How does a binder grip a helical surface where oily side chains sit right beside charged ones? Burying the nonpolar groups is rewarding, but burying a charge without a partner is costly. That is the problem posed by this site on a LOB domain-containing protein from fabids, and our binder is a nanobody. Everything here, structures and outcomes alike, comes from a prediction model and may differ from what a measurement would show.

Target sequence: MSSGRCAACKYLRRKCPSDCIFSPYFPSNNPQRFAYVHKIYGANNVGKILKQVPVYLRTEAANSMHFEAQCRMEDKIVIS

Starting nanobody: EVQLVESGGGQVETGGSLRLSCQASGSLDGVLFVAWFRQRPGKEREFVATINSILDTATYGSSVKGRFTISRDNAKSTVYLQMNSLKPEDTAVYYCYARTRSSPSWGQGTQVTVSS

Here is the predicted structure of the unmutated complex.
Amino acid sequence: MSSGRCAACKYLRRKCPSDCIFSPYFPSNNPQRFAYVHKIYGANNVGKILKQVPVYLRTEAANSMHFEAQCRMEDKIVIS
Amino acid sequence: EVQLVESGGGQVETGGSLRLSCQASGSLDGVLFVAWFRQRPGKEREFVATINSILDTATYGSSVKGRFTISRDNAKSTVYLQMNSLKPEDTAVYYCYARTRSSPSWGQGTQVTVSS
């Protein structure tokens, strides 16, 4: 997998394997989604969480991680 | 949209304990996670704790880890924040936040005052 890397593999500057755990949930057209999740959870923990969750729940798990990270990141912004 | 009502705030001495409650207007079944945030006087709002039903996780801000515990009672549609070993720097308005698949919701806040 070369030019079609998912957002996670692009962010981590690595090759995207054909069975990438991130690829279905972090598409390349939304790079901020993975950036938020990476900052709060870390790539290793995101991968572990997705692998532990049943496949039918992984989309919702990824969404919940994204929303939680976004919520926490927005509170760290020093704008009043 | 889920409506949230916080309660359990009040005044307590340093080293004391309080339990905050966040009661949802309906079932918590559609809620992905509930979080507590707080805002100290003159400060920006900061993350305190979250409980995520999809991930089956609880996480805490570094300043409260080990002292605060978040929990969930589905029968009562309520999330609790048990606050132990309270310090004056824990004085703040505490806000409950719930995220559903479609939208976020905030409570009105409850005041916690820790006297020295």

Residues are numbered sequentially along each chain, without an antibody numbering scheme. Every substitution is in the binder, and each variant is built from and compared with the best design so far, initially the starting nanobody.

## Serine at 55, tryptophan at 97

Does Leu55→Ser + Tyr97→Trp help or harm predicted binding? It harms it greatly. Leu55, in CDR2, rests against target Tyr41, Ala61 and Met65, and Tyr97, in CDR3, against target Cys71. The variant has no reliable pose. Serine may leave the oily patch uncovered, or tryptophan may crowd its neighbors.

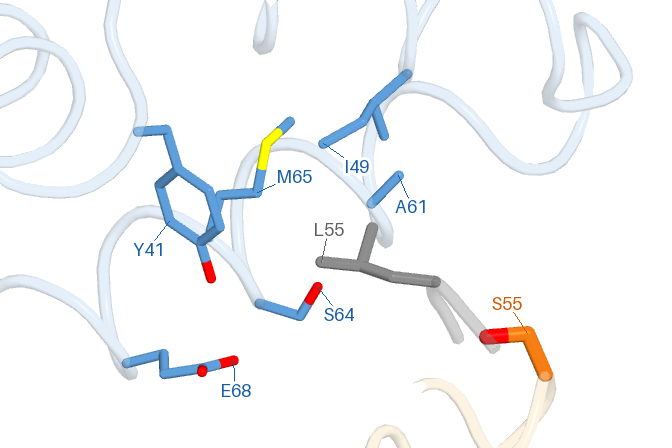
Leu55→Ser is laid onto the earlier pose near target Tyr41, Ala61 and Met65, with the old side chain gray, the new one orange and target residues blue. These views use one predicted model apiece and draw its polar contacts as dashes; a bond that most other predictions lack is treated as absent in the text.

## Tyrosine at 33, histidine at 50

Is Phe33→Tyr + Thr50→His predicted to bind about as well as the best design so far? No, far worse. Phe33, in CDR1, contacts target Phe67 and Glu68, and Thr50, in CDR2, also meets Glu68. The model cannot place this variant confidently, perhaps because two larger side chains compete for room around one glutamate.

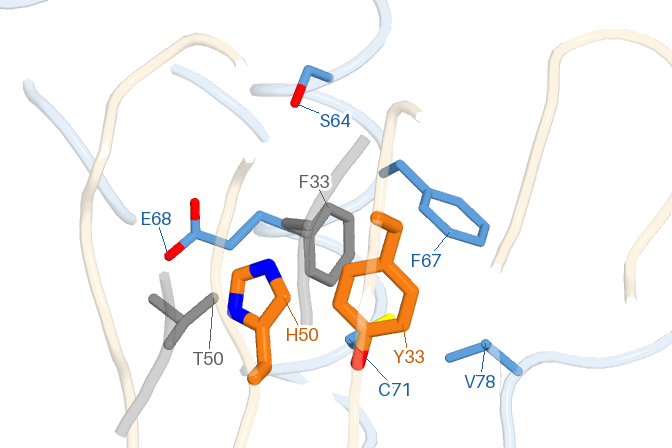
Phe33→Tyr + Thr50→His, with target Phe67 and Glu68.

## Lysine at 32, tryptophan at 55

Does Leu32→Lys + Leu55→Trp damage predicted binding? It does, severely. Leu32, in CDR1, lies across target Glu60, Ser64 and Phe67. Lysine could in principle pair with the glutamate, but no convincing pose emerges. A charge beside Phe67 or excess bulk at 55 could be responsible.

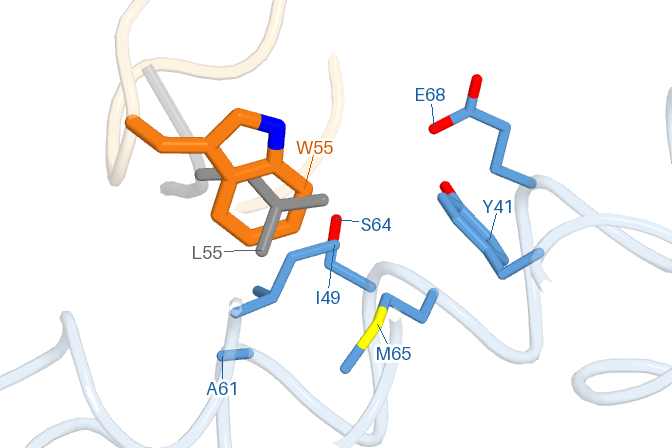
Leu55→Trp, with target Tyr41, Ile49 and Met65.

## Isoleucine at 33, methionine at 55

Is Phe33→Ile + Leu55→Met expected to help or harm? It harms. Both positions stay nonpolar, yet their contacts, including target Phe67 and Met65 respectively, give way to an uncertain pose. Shape presumably matters as well as oiliness.

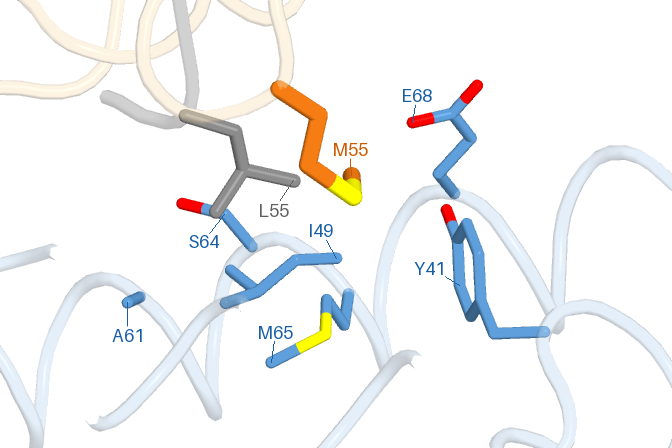
Leu55→Met, with target Tyr41, Ala61 and Met65.

## Histidine at 32, leucine at 52

True or false: Leu32→His + Asn52→Leu leaves predicted binding about equal? False; it is worse. Asn52, in CDR2, hydrogen-bonds to target Glu68, which leucine cannot do, while histidine brings polarity beside target Phe67. Without a trustworthy pose, either remains a suspect.

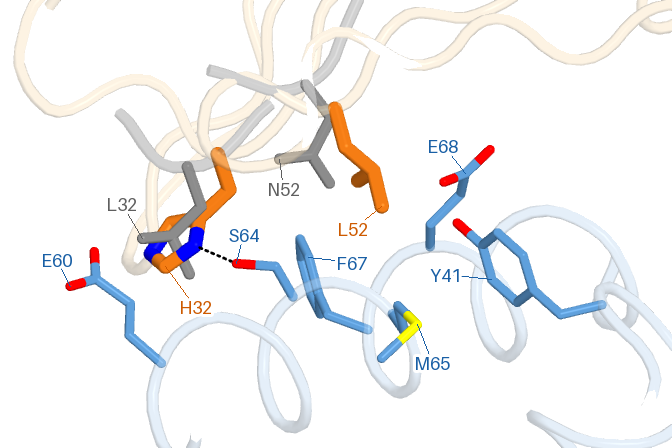
Asn52→Leu + Leu32→His, with target Glu60, Phe67 and Glu68.

## Phenylalanine at 97, leucine at 101

Does modelled binding suffer with Tyr97→Phe + Arg101→Leu? It does. Phe97 keeps the contact with target Cys71, but position 101, in CDR3, trades a salt bridge to target Glu60 for packing against target Asn63. The lost charge pair is the likelier cause, though it is not tested alone.

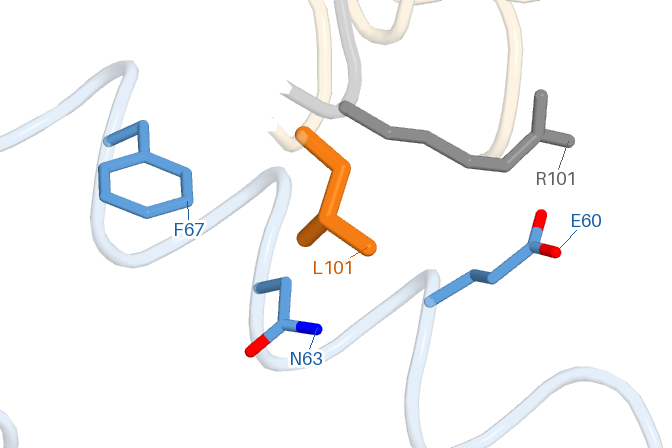
Arg101→Leu, with target Glu60, Asn63 and Phe67.

## Phenylalanine at 55, histidine at 97

Does Leu55→Phe + Tyr97→His help or harm the predicted grip? Neither, really. Phe55 keeps leucine's partners and adds target Ile49, whereas His97 only grazes target Cys71. Binder Thr50 and Thr59 gain hydrogen bonds to target Glu68 and Arg72 respectively, and binder Ile54 leaves target Ser64. Gains and losses may cancel, and we keep the starting design.

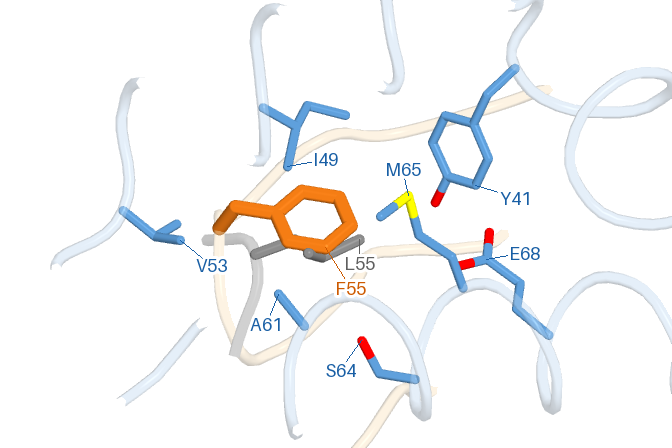
Leu55→Phe, with target Tyr41, Ile49 and Met65.

## Valine at 54, isoleucine at 58

Should we expect Ile54→Val + Ala58→Ile to bind about like the best design so far? No, it is predicted to bind better, and both CDR2 substitutions carry forward. Val54 touches target Glu60, Ala61 and Ser64 just as isoleucine does, and position 58 has no steady target contact before or after. Binder Glu44 even approaches the like-charged target Asp75. The contacts do not explain this gain.

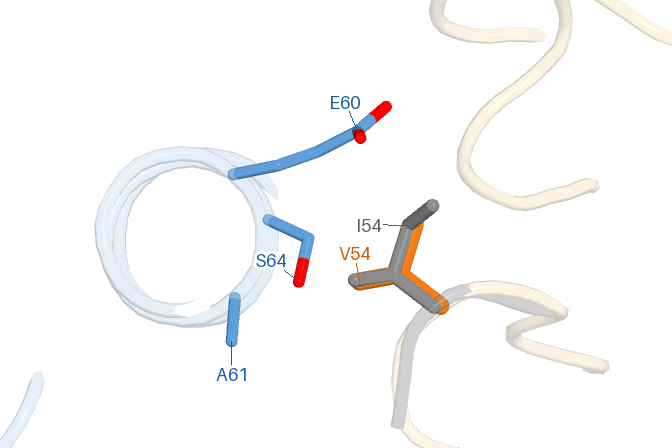
Ile54→Val, with target Glu60, Ala61 and Ser64.

## Leucine at 33, tyrosine at 99

Is Phe33→Leu + Arg99→Tyr damaging in the prediction? Yes, heavily. Phe33, which now also reaches target Cys71, shares target Phe67 with Arg99 of CDR3. Changing both leaves no dependable pose, so we cannot divide the blame.

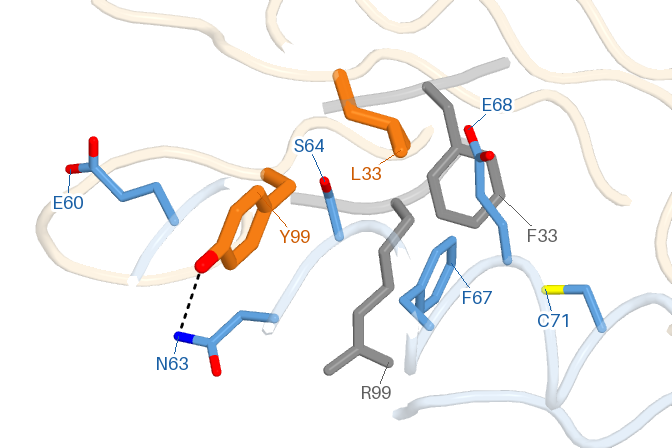
Phe33→Leu + Arg99→Tyr, with target Phe67, Glu68 and Cys71.

## Serine at 32, isoleucine at 55

Does Leu32→Ser + Leu55→Ile strengthen or weaken computed binding? It weakens it. Ile55 retains leucine's contacts and adds target Ile49, but Ser32 loses target Phe67 and only brushes Glu60 and Ser64. Binder Tyr95 also leaves target Ile79, while the Glu44 repulsion disappears. Lost nonpolar cover at 32 plausibly outweighs the gains.

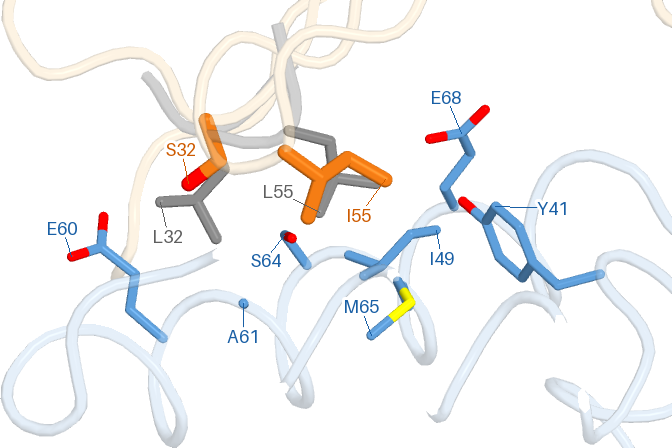
Leu55→Ile + Leu32→Ser, with target Ile49, Glu60 and Ser64.

## Methionine at 52, leucine at 101

Is Asn52→Met + Arg101→Leu about level with the best design so far? No, predicted binding is much worse, with no settled pose. The pair removes a hydrogen bond to target Glu68 and a salt bridge to target Glu60, probably leaving both acids poorly partnered.

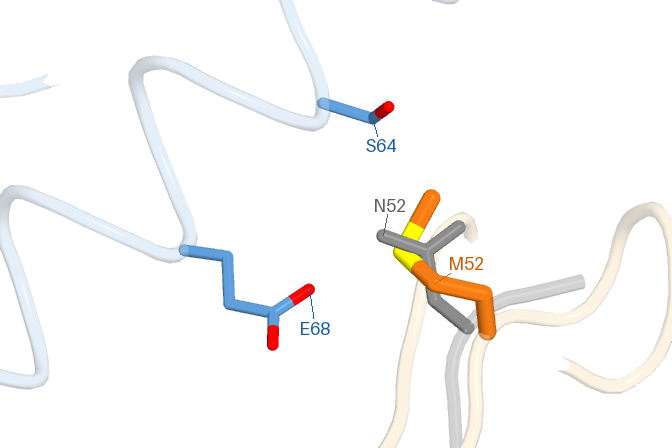
Asn52→Met is laid onto the earlier pose, with target Ser64 and Glu68.

## Serine at 29, phenylalanine at 55

Does Asp29→Ser + Leu55→Phe damage expected binding? It doesn't; binding improves, and both carry forward. Phe55 again adds target Ile49. Binder Thr50 and Asn52 gain hydrogen bonds to target Glu68 and Ser64 respectively, although Val54 loses Ser64. Position 29, in CDR1, has no steady contact either way. Fuller packing may help, as may shedding a negative charge when facing an acidic site.

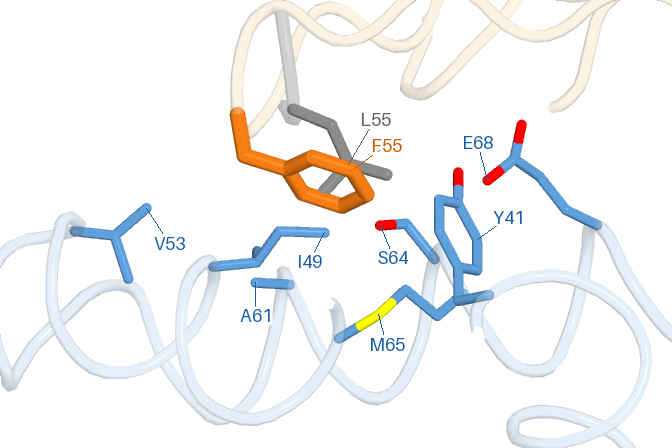
Leu55→Phe, with target Tyr41, Ile49, Ala61 and Met65.

## Leucine at 33, tryptophan at 100

Will Phe33→Leu + Thr100→Trp help or harm in the model? It harms binding greatly, and the pose becomes unreliable. Thr100, in CDR3, only skims target Phe67, which binder Phe33 also contacts. There may be no room for tryptophan, but the pair cannot establish that.

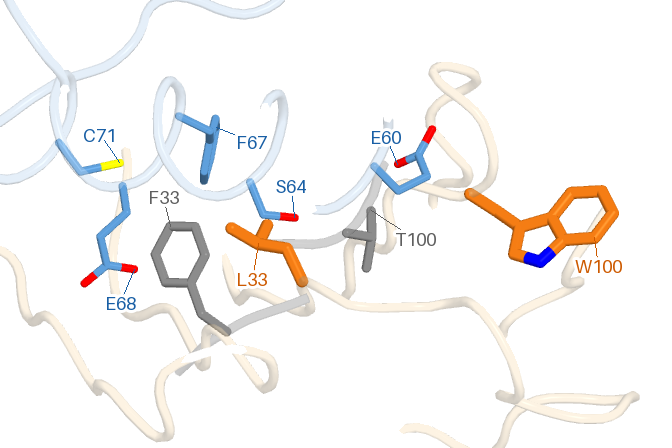
Phe33→Leu + Thr100→Trp, with target Phe67, Glu68 and Cys71.

## Aspartate at 52, leucine at 101

True or false: Asn52→Asp + Arg101→Leu is predicted to change little? False; binding is far worse, with no credible pose. Asn52 now hydrogen-bonds to target Ser64 and Glu68. Aspartate has a similar shape but cannot donate a hydrogen bond and should repel the glutamate. The salt bridge to target Glu60 is sacrificed too.

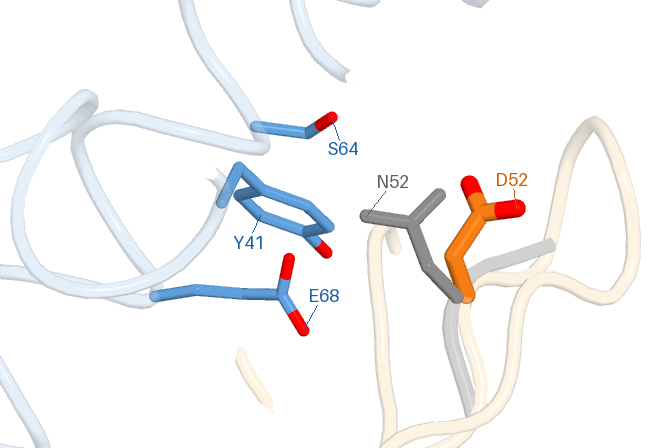
Asn52→Asp is laid onto the earlier pose, with target Tyr41, Ser64 and Glu68.

## Alanine at 54, serine at 57

Does Val54→Ala + Thr57→Ser hurt predicted binding? Yes, badly, and the model finds no firm placement. Val54 sits against target Glu60 and Ala61, where alanine may be too short. Thr57, also in CDR2, has no steady target contact, though it could support the loop.

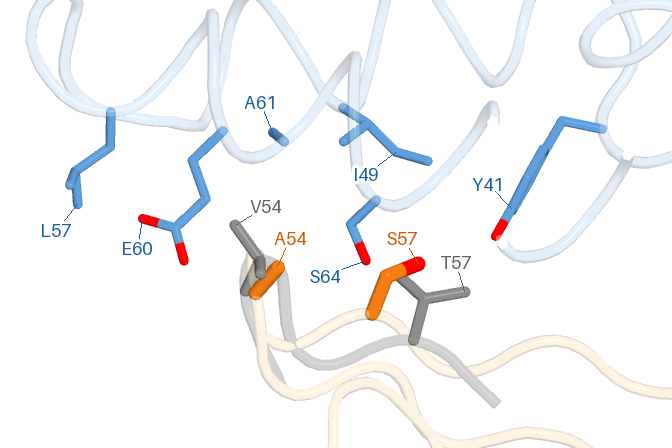
Val54→Ala + Thr57→Ser, with target Glu60, Ala61 and Ser64.

## Lysine at 54, methionine at 99

Is Val54→Lys + Arg99→Met a predicted help or harm? A large harm, leaving the pose unresolved. Despite nearby target Glu60, a long, charged lysine may fit poorly over target Ala61. Methionine meanwhile replaces the arginine lying against target Phe67.

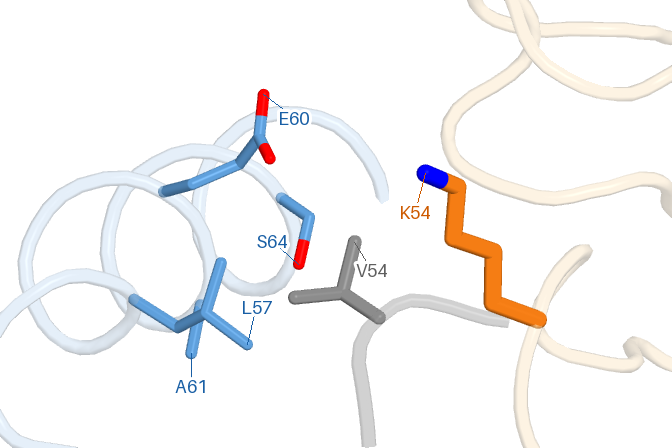
Val54→Lys is laid onto the earlier pose, with target Glu60, Ala61 and Ser64.

## Valine at 33, aspartate at 52

Does Phe33→Val + Asn52→Asp roughly match the best design so far? No, modelled binding is far poorer and the pose uncertain. Aspartate again puts a negative charge where target Glu68 has a hydrogen-bond donor, and valine may fall short of target Phe67.

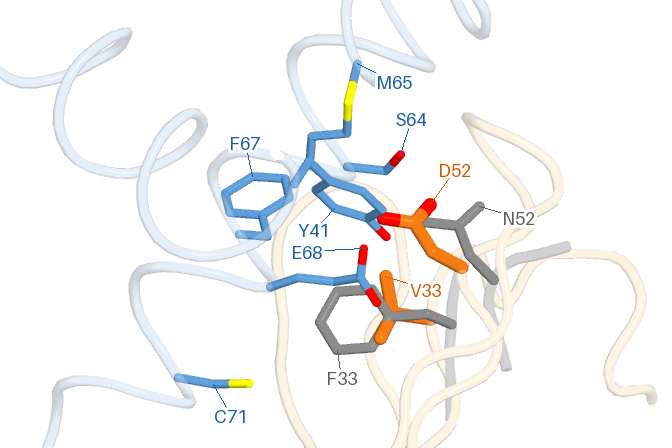
Phe33→Val + Asn52→Asp are laid onto the earlier pose, with target Ser64, Phe67 and Glu68.

## Leucine at 33 and 55

Does Phe33→Leu + Phe55→Leu damage predicted binding? It doesn't; binding improves, and both are kept. Leu33 holds target Phe67 and Glu68 but releases Cys71, and Leu55 holds target Ile49, Ala61 and Met65 but releases Tyr41. The pose shifts: binder Val54 regains target Ser64, and binder Thr59 hydrogen-bonds to target Glu68 and leans on Arg72. Binder Leu32 leaves target Ser64, binder Phe37 leaves target Arg72, and the Glu44 repulsion with target Asp75 ends.

Perhaps the smaller pair lets the nanobody seat better. Leu33 also appears in two much poorer variants, so its effect seems to depend on its company.

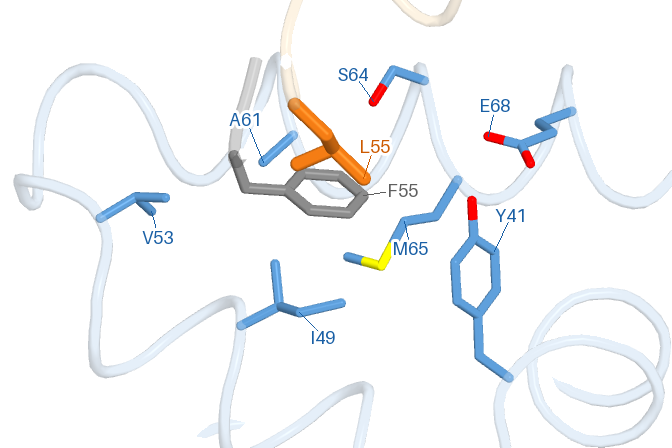
Phe55→Leu, with target Tyr41, Ile49, Ala61 and Met65.

## What does this target want?

That last variant is the best overall, with a confidently modelled interface and far better predicted binding than the start. It carries Asp29→Ser + Phe33→Leu + Ile54→Val + Ala58→Ile.

Final nanobody: EVQLVESGGGQVETGGSLRLSCQASGSLSGVLLVAWFRQRPGKEREFVATINSVLDTITYGSSVKGRFTISRDNAKSTVYLQMNSLKPEDTAVYYCYARTRSSPSWGQGTQVTVSS

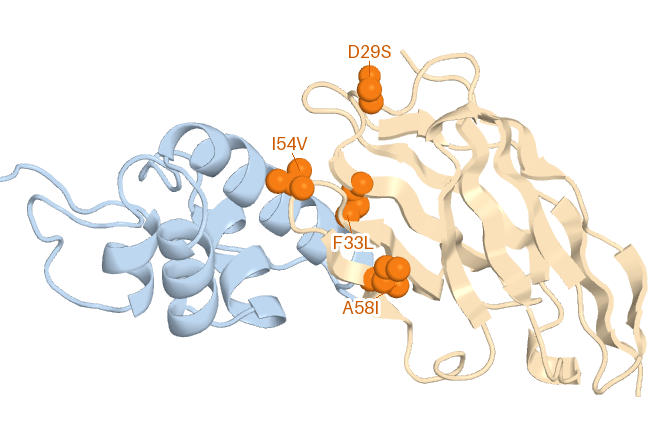
The whole final complex, with the target pale blue, the binder pale orange and side chains that differ from the start as orange spheres.

Since substitutions come in pairs, each preference is an inference. The predictions favor medium-sized nonpolar side chains: binder Leu32 and Leu33 against target Phe67, Val54 over target Ala61, and Leu55 against target Ile49, Ala61 and Met65. Phenylalanine also serves at 33 and 55 in some combinations. Binder Phe37, Phe47 and Tyr97 cover target Cys71, and Arg99 flanks target Phe67.

For target Glu68, the predictions favor neutral hydrogen-bond donors, here binder Asn52 and Thr59. They also lean toward keeping Arg101, since every variant replacing it fares worse, although its salt bridge is not among the final contacts.

They argue against polar or charged residues at 32, acidic or oily ones at 52, alanine or lysine at 54, and serine or tryptophan at 55.